Researcher: The surface our minibinder covers on the Gll0366 protein of Gloeobacterales is mostly loop, with a tryptophan and a histidine side by side among charged residues.

Target sequence: MNATGMQNKVRAGSAARVTPETPMVFEWQDRQIAVFNIEGRFCALDNLCPHKEAPLVDGKPVFEAGQMWVSCPWHRFLFDPATGRCDRSGFDTRAYPVTIEAGELYVWVC

Starting binder: SLYEEALRAFRSPEEMRELSRRIAGEHKSRNAFYMDLGEAIYEAYKRIGDLRLFDRALDIKDEVADRRFGPLR

A model of the two together, with the target as the first chain:
Amino acid sequence: MNATGMQNKVRAGSAARVTPETPMVFEWQDRQIAVFNIEGRFCALDNLCPHKEAPLVDGKPVFEAGQMWVSCPWHRFLFDPATGRCDRSGFDTRAYPVTIEAGELYVWVC
Amino acid sequence: SLYEEALRAFRSPEEMRELSRRIAGEHKSRNAFYMDLGEAIYEAYKRIGDLRLFDRALDIKDEVADRRFGPLR
């Protein structure tokens, strides 16, 4: 690891603490990143909904149109947890790759 | 139930506004208001399936929230 940009992943916490019922949020620089457990798969998105900055971590995931979605609690915008694509045009958000290394979740912020 | 009230109000902007004002008065924060009424509006939308009415209900809720809690930013 060196200073030229090798800070491309951040330790988010123990994978065991993030269950489908207990998502988490951490801050990195000026961003809040929410980590969800969607049916055993870890996903990460910007926490603040691009519409009105509602905290996505407070939303309950929903099953619609054949897949699970992260749901915004204020206006029920739906986000694909893998890609950040919104069900409403113009409101896509940022998704982050998540890896597990020795039981710890890492979010790739590059 | 709030769901039944939201379902009844779903097709009437006047009823949705009246419902929204009452529920907003019961809450001390925008987030709590949104989570309470927003869930009920979403359940009504799942029943009725009309996206335009859903968007309208959300706009009414936002208007009421701004008056009760101040505009966002």

Modeller: The binder meets that patch through helix 3, helix 4 and its final loop. All structures and binding effects here are computed, not measured. Each design is compared with the parent sequence, meaning the best so far.

Researcher: Does p.Tyr42Lys compromise binding relative to the starting binder?

Modeller: Yes, predicted binding is weaker. Tyr42, on helix 3, hydrogen-bonds to the target's Glu64 and Arg76 and rests against that arginine. The variant has no reliable pose, but lysine plausibly fares poorly because it replaces a flat ring with a positive charge beside another.

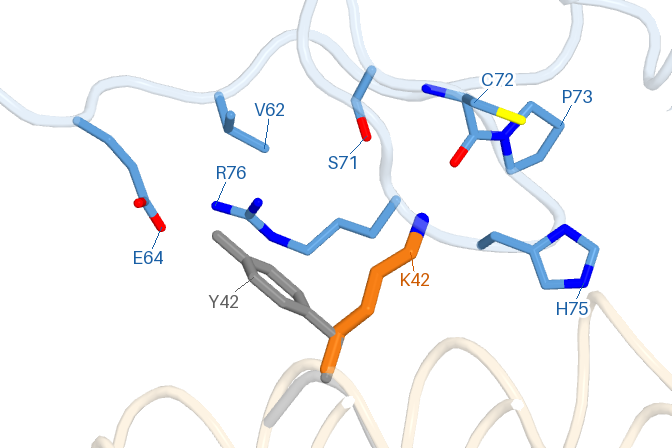
The edit p.Tyr42Lys, overlaid on the earlier pose near Glu64 and Arg76, with the old side chain gray, the new one orange and target residues blue. Throughout, dashed lines are the polar contacts of just the one model drawn; some don't hold up in repeat predictions, and the text doesn't count them.

Researcher: Does p.Asp62Asn + p.Arg73Trp favour or disfavour binding?

Modeller: It strongly disfavours predicted binding. Asp62, on helix 4, touches and hydrogen-bonds to the target's His75, while the binder's loop residue Arg73 has no lasting contact. The variant cannot be placed confidently, and either edit could be responsible.

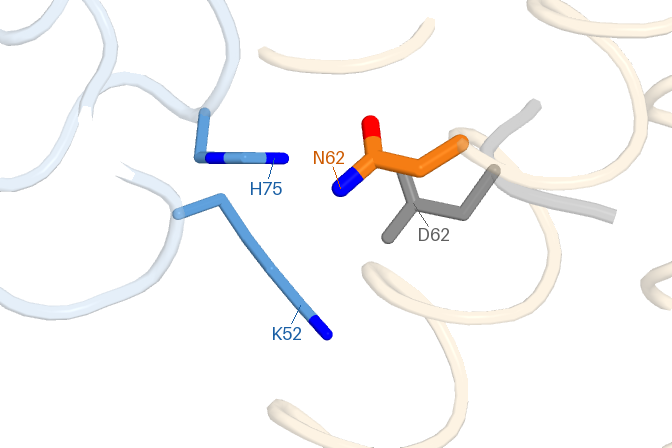
The edit p.Asp62Asn beside the target's Lys52 and His75.

Researcher: Does p.Lys28Arg + p.Met35Ile improve binding?

Modeller: Yes, in the prediction, and this becomes the parent sequence. Loop position 28 makes no steady contact with either side chain. On helix 3, Ile35 lies against the target's Asp58 as methionine did. The contacts leave the gain unexplained.

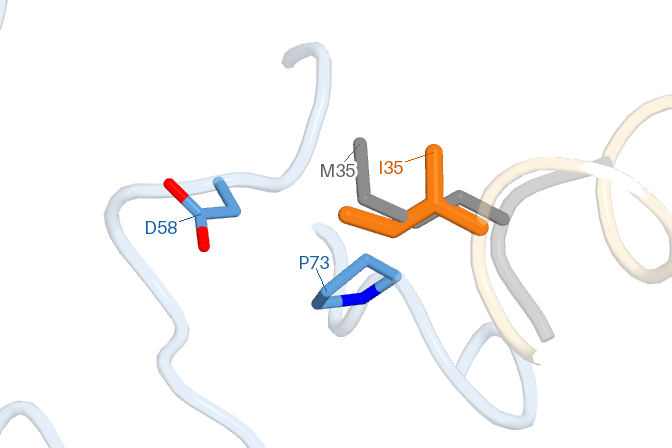
The edit p.Met35Ile with the target's Asp58 and Pro73.

Researcher: What is the expected affinity change for p.Leu72Gly?

Modeller: A decrease. Leu72, in the final loop, nestles against the target's Lys52 and Trp74. Glycine keeps neither contact, so the loss probably reflects missing nonpolar cover.

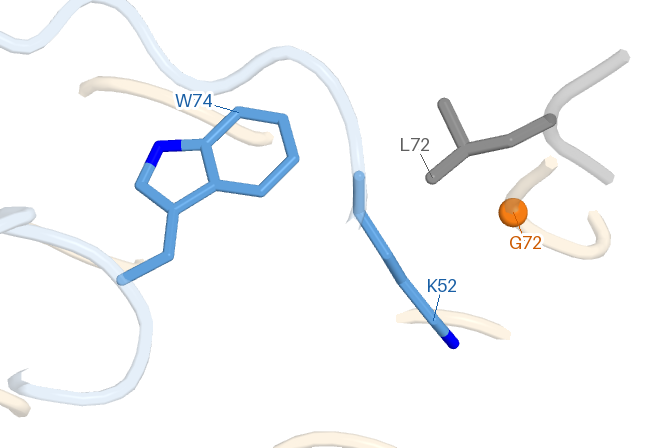
The edit p.Leu72Gly next to the target's Lys52 and Trp74.

Researcher: Would p.Leu72Tyr strengthen the binder's grip?

Modeller: No, the modelled grip is far weaker, and no dependable pose emerges. Leucine's place against the target's Lys52 and Trp74 may suit a compact, branched side chain better than a long ring with a polar tip.

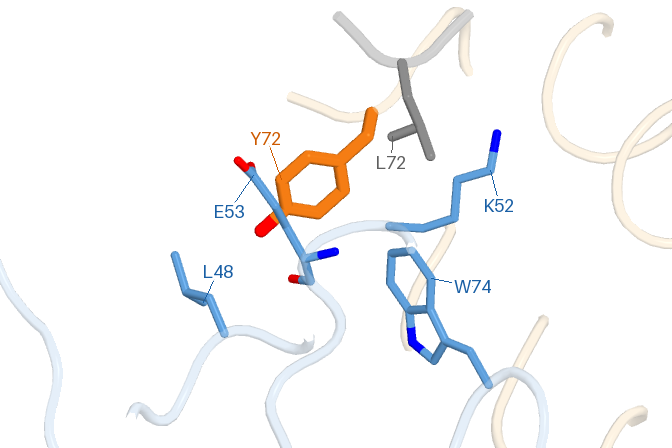
The edit p.Leu72Tyr, overlaid on the earlier pose near the target's Lys52, Glu53 and Trp74.

Researcher: Does p.Glu39Leu + p.Tyr42Phe compromise binding?

Modeller: Yes, severely, by the prediction. In the parent sequence, helix 3 offers Glu39 for a salt bridge to the target's Lys60, and Tyr42 lies on Arg76. The edits remove a charge and a hydroxyl together, and the pose becomes uncertain, so I cannot apportion the loss.

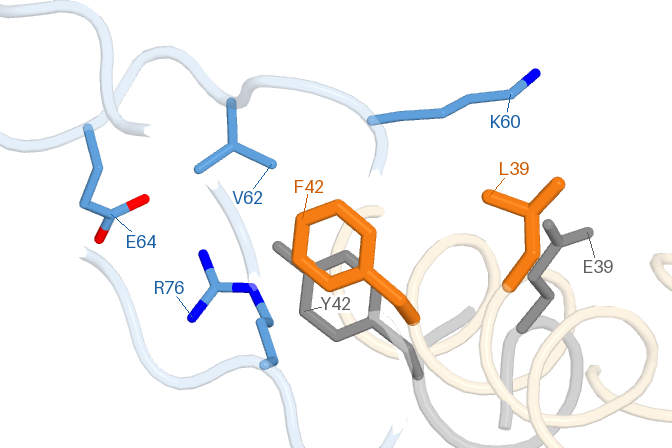
The edits p.Glu39Leu + p.Tyr42Phe near the target's Lys60, Glu64 and Arg76.

Researcher: How does p.Tyr34Phe + p.Lys61Met affect binding?

Modeller: It greatly favours predicted binding, and both edits carry forward. Tyr34, on helix 3, touches the target's Trp74, whereas Phe34 also reaches His75. On helix 4, Met61 gives up lysine's hydrogen bond to the Trp74 backbone and has no steady contact. Meanwhile, the binder's Asp62 gains a salt bridge to Lys52. Less polar surroundings may suit the target's rings, but neither edit alone can take the credit.

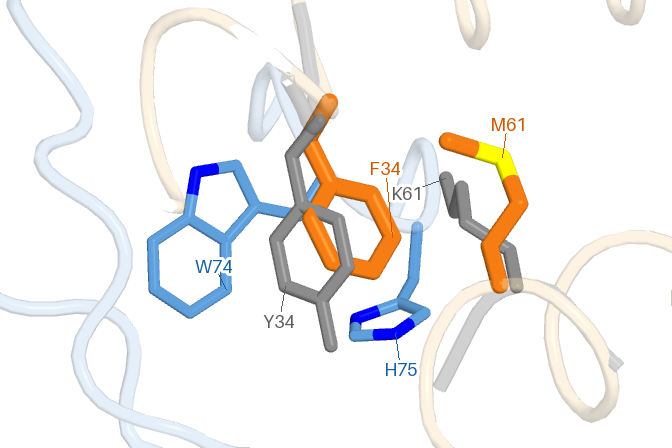
The edits p.Tyr34Phe + p.Lys61Met with the target's Trp74 and His75.

Researcher: Does p.Arg30Lys + p.Glu39Ile improve binding?

Modeller: No, predicted binding is much worse. Lys30, on helix 3, leans on the target's Trp74 as arginine did. Ile39 forfeits the salt bridge to Lys60 and only grazes Arg76. The binder's Ile35 also loses Asp58, and its Phe54 loses Arg76. Both designs lacking Glu39 suffer, which implicates its charge, though each includes another edit.

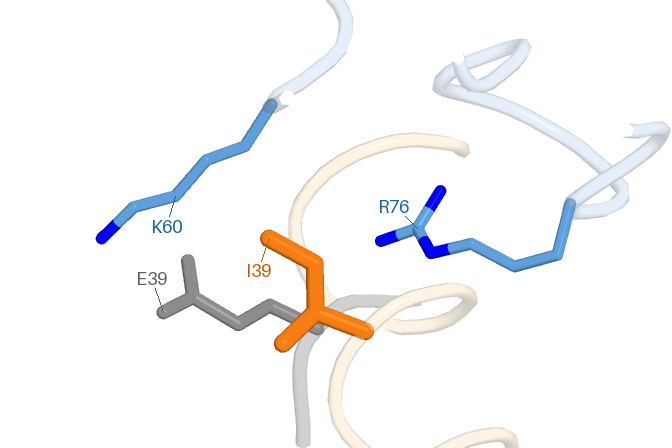
The edit p.Glu39Ile with the target's Lys60 and Arg76.

Researcher: What affinity change is expected for p.Asn31Trp?

Modeller: A large decrease. Asn31, on helix 3, sits against the target's Pro55 and hydrogen-bonds to Asp58 and Trp74. Tryptophan yields no trustworthy pose; presumably it is too bulky and cannot reproduce the small amide's bonds.

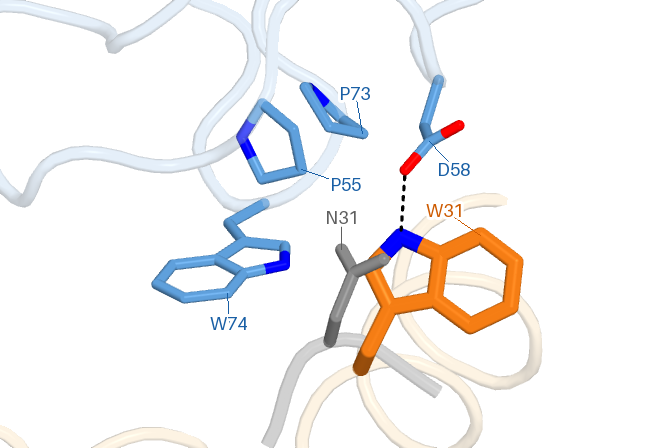
The edit p.Asn31Trp among the target's Pro55, Asp58, Pro73 and Trp74.

Researcher: Would p.Leu58Tyr tighten the grip?

Modeller: No, the computed grip weakens. Leu58, on helix 4, rests on the target's His75. Tyrosine keeps that contact and adds Arg76, while the binder's Leu72 picks up Trp74. These contacts don't explain the decline, but they show that touching more need not help.

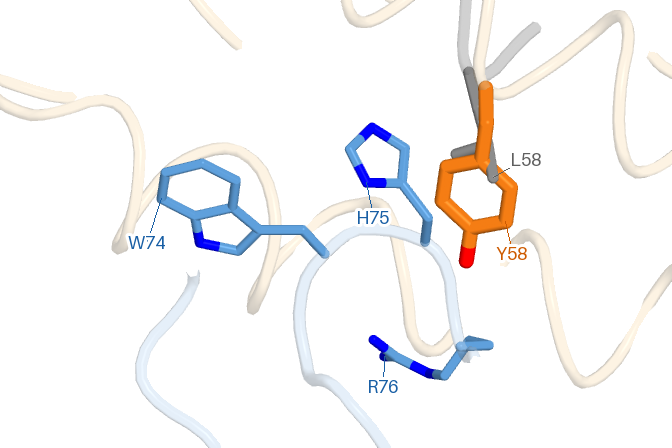
The edit p.Leu58Tyr with the target's Trp74, His75 and Arg76.

Researcher: Does p.Tyr42Val + p.Leu58Phe compromise binding?

Modeller: Yes, the predicted loss is large. Val42 still meets the target's Arg76, and Phe58 adds Trp74 to its His75 contact, but the binder's Asp55 loses a salt bridge to Arg88. A smaller surface at 42 or an awkward ring at 58 could each contribute.

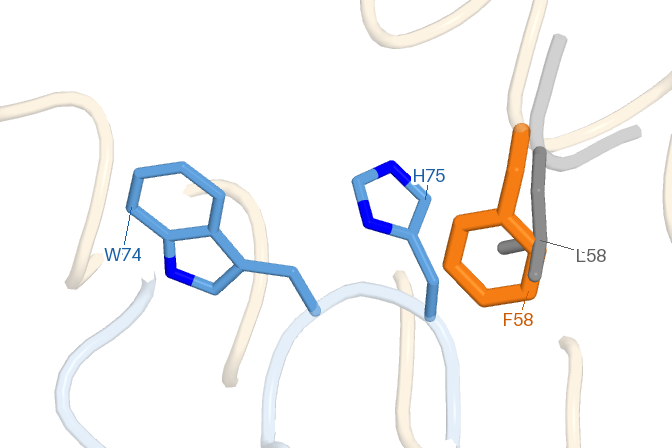
The edit p.Leu58Phe beside the target's Trp74 and His75.

Researcher: Does p.Gly38Ser favour or disfavour binding?

Modeller: It favours binding in the model and joins the parent sequence. Gly38, on helix 3, only brushes the target's Arg76. Serine hydrogen-bonds to the backbone of Pro73, and the binder's Leu72 gains contact with Trp74. A small hydroxyl seems well suited to reaching that backbone without crowding it.

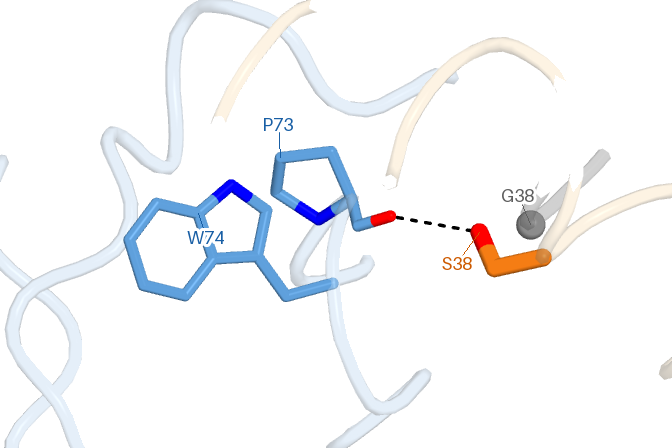
The edit p.Gly38Ser near the target's Pro73 and Trp74.

Researcher: Does p.Phe34Tyr + p.Leu72Phe improve binding?

Modeller: No, predicted binding worsens. Tyr34 keeps the target's Trp74 and His75, and the binder's Ser38 now touches Trp74. Phe72 retains Lys52 but trades Trp74 for Glu53. That shift is a plausible cause, though this pair alone cannot establish it.

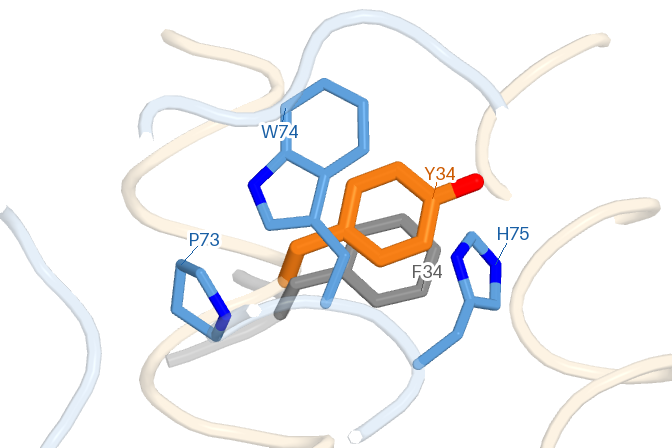
The edit p.Phe34Tyr with the target's Pro73, Trp74 and His75.

Researcher: What is the expected affinity change for p.Ser38Tyr + p.Tyr42Gln?

Modeller: A steep decrease. Tyr38 spreads over the target's Pro73, Trp74 and His75 but loses serine's backbone hydrogen bond. Gln42 gives up the bond to Glu64 and the contact with Arg76, just skimming Val62. The new packing, including the binder's Asn31 on Trp74, apparently cannot compensate.

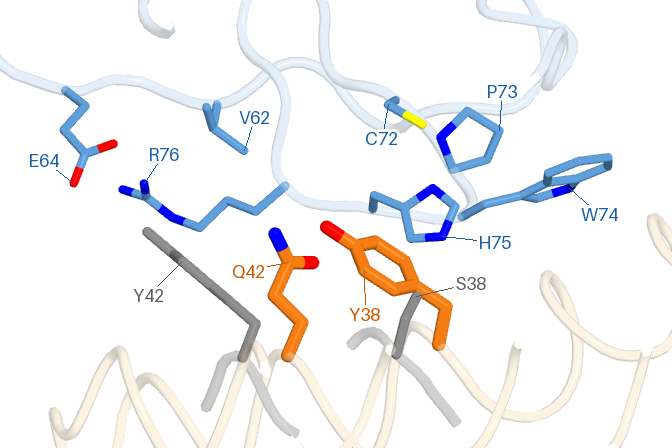
The edits p.Ser38Tyr + p.Tyr42Gln near the target's Val62, Glu64, Pro73, Trp74, His75 and Arg76.

Researcher: Would p.Phe34Tyr alone strengthen the grip?

Modeller: No, predicted binding stays roughly where it is, so Phe34 remains. Either ring contacts the target's Trp74 and His75. This points to p.Leu72Phe as the liability in that recent pair. It also hints that p.Lys61Met matters in the earlier large gain, although the surrounding sequence has since changed.

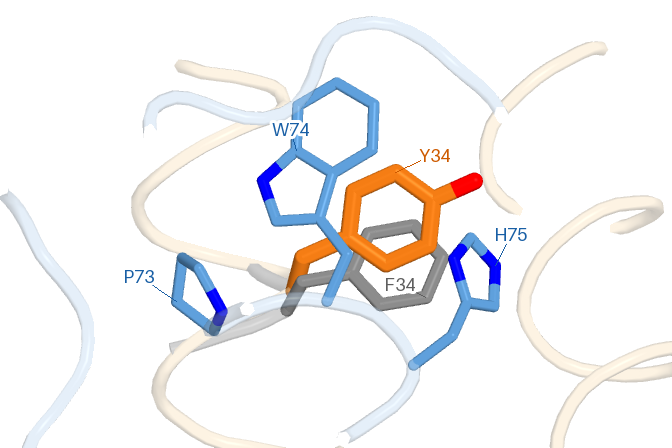
The edit p.Phe34Tyr beside the target's Pro73, Trp74 and His75.

Researcher: Does p.Phe54Tyr compromise binding?

Modeller: No, it's a predicted improvement, and the parent sequence takes it on. Phe54, on helix 4, lies against the target's Arg76, whereas tyrosine only lightly touches His75 and Arg76. Elsewhere, the binder's Ser38 gains a hydrogen bond to the Trp74 backbone and Tyr42 gains one to Arg76, while Asp55 loses its salt bridge to Arg88. The benefit may therefore come indirectly, through better seating of helix 3.

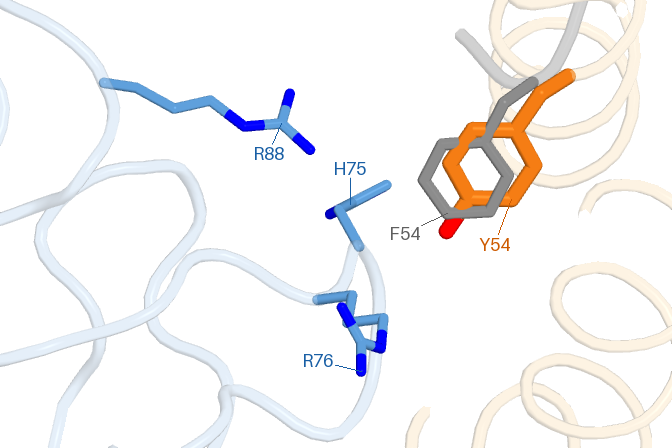
The edit p.Phe54Tyr with the target's His75, Arg76 and Arg88.

Researcher: How does p.Asp62Asn alone affect binding?

Modeller: It sharply disfavours predicted binding, leaving no convincing pose. Asp62 forms a salt bridge with the target's Lys52 and both touches and hydrogen-bonds to His75. Asparagine is similar in size but neutral, so the carboxylate probably matters. This edit could also account for the earlier loss alongside p.Arg73Trp.

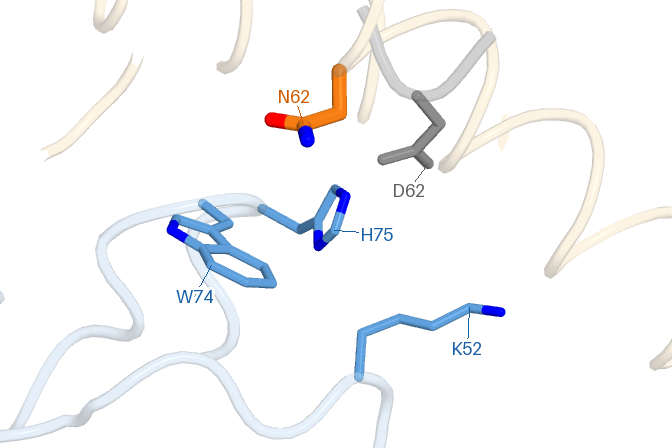
The edit p.Asp62Asn with the target's Lys52, Trp74 and His75.

Researcher: Which design is best overall?

Modeller: The one carrying p.Lys28Arg + p.Tyr34Phe + p.Met35Ile + p.Gly38Ser + p.Phe54Tyr + p.Lys61Met. Its predicted binding is far better than the starting binder's, and its interface is modelled with confidence.

Final binder: SLYEEALRAFRSPEEMRELSRRIAGEHRSRNAFFIDLSEAIYEAYKRIGDLRLYDRALDIMDEVADRRFGPLR

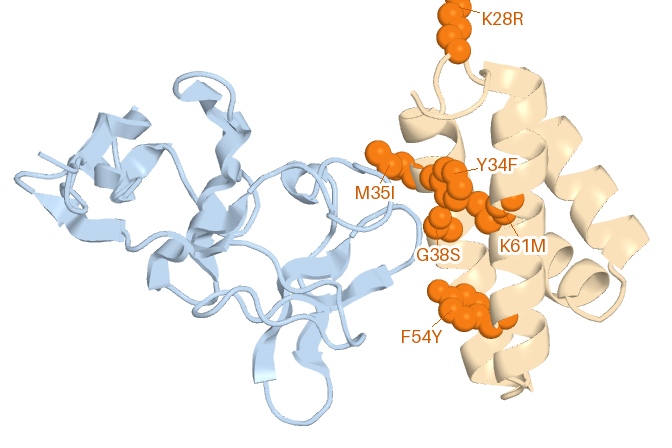
The whole final complex, with the target pale blue, the binder pale orange and side chains that differ from the start as orange spheres.

Researcher: What does this target want from a binder?

Modeller: The predictions favour close cover for the target's Trp74 and His75, supplied by the binder's Arg30, a phenylalanine or tyrosine at 34, and leucines at 58 and 72. They favour small polar side chains nearby: Asn31 for the target's Asp58 and Trp74, and Ser38 for the backbone of Pro73 and Trp74. Around these, the binder's Asp62 pairs with Lys52 and His75, Glu39 with Lys60, and Tyr42 with Arg76. Tyr54 helps too, while Ile35 and Met61 are supported only as parts of paired edits.

The predictions argue against neutralising Asp62, replacing Tyr42, stripping away Leu72's side chain, or putting large rings at 31, 58 or 72. On evidence from paired edits alone, they also discourage losing Glu39 or enlarging Ser38.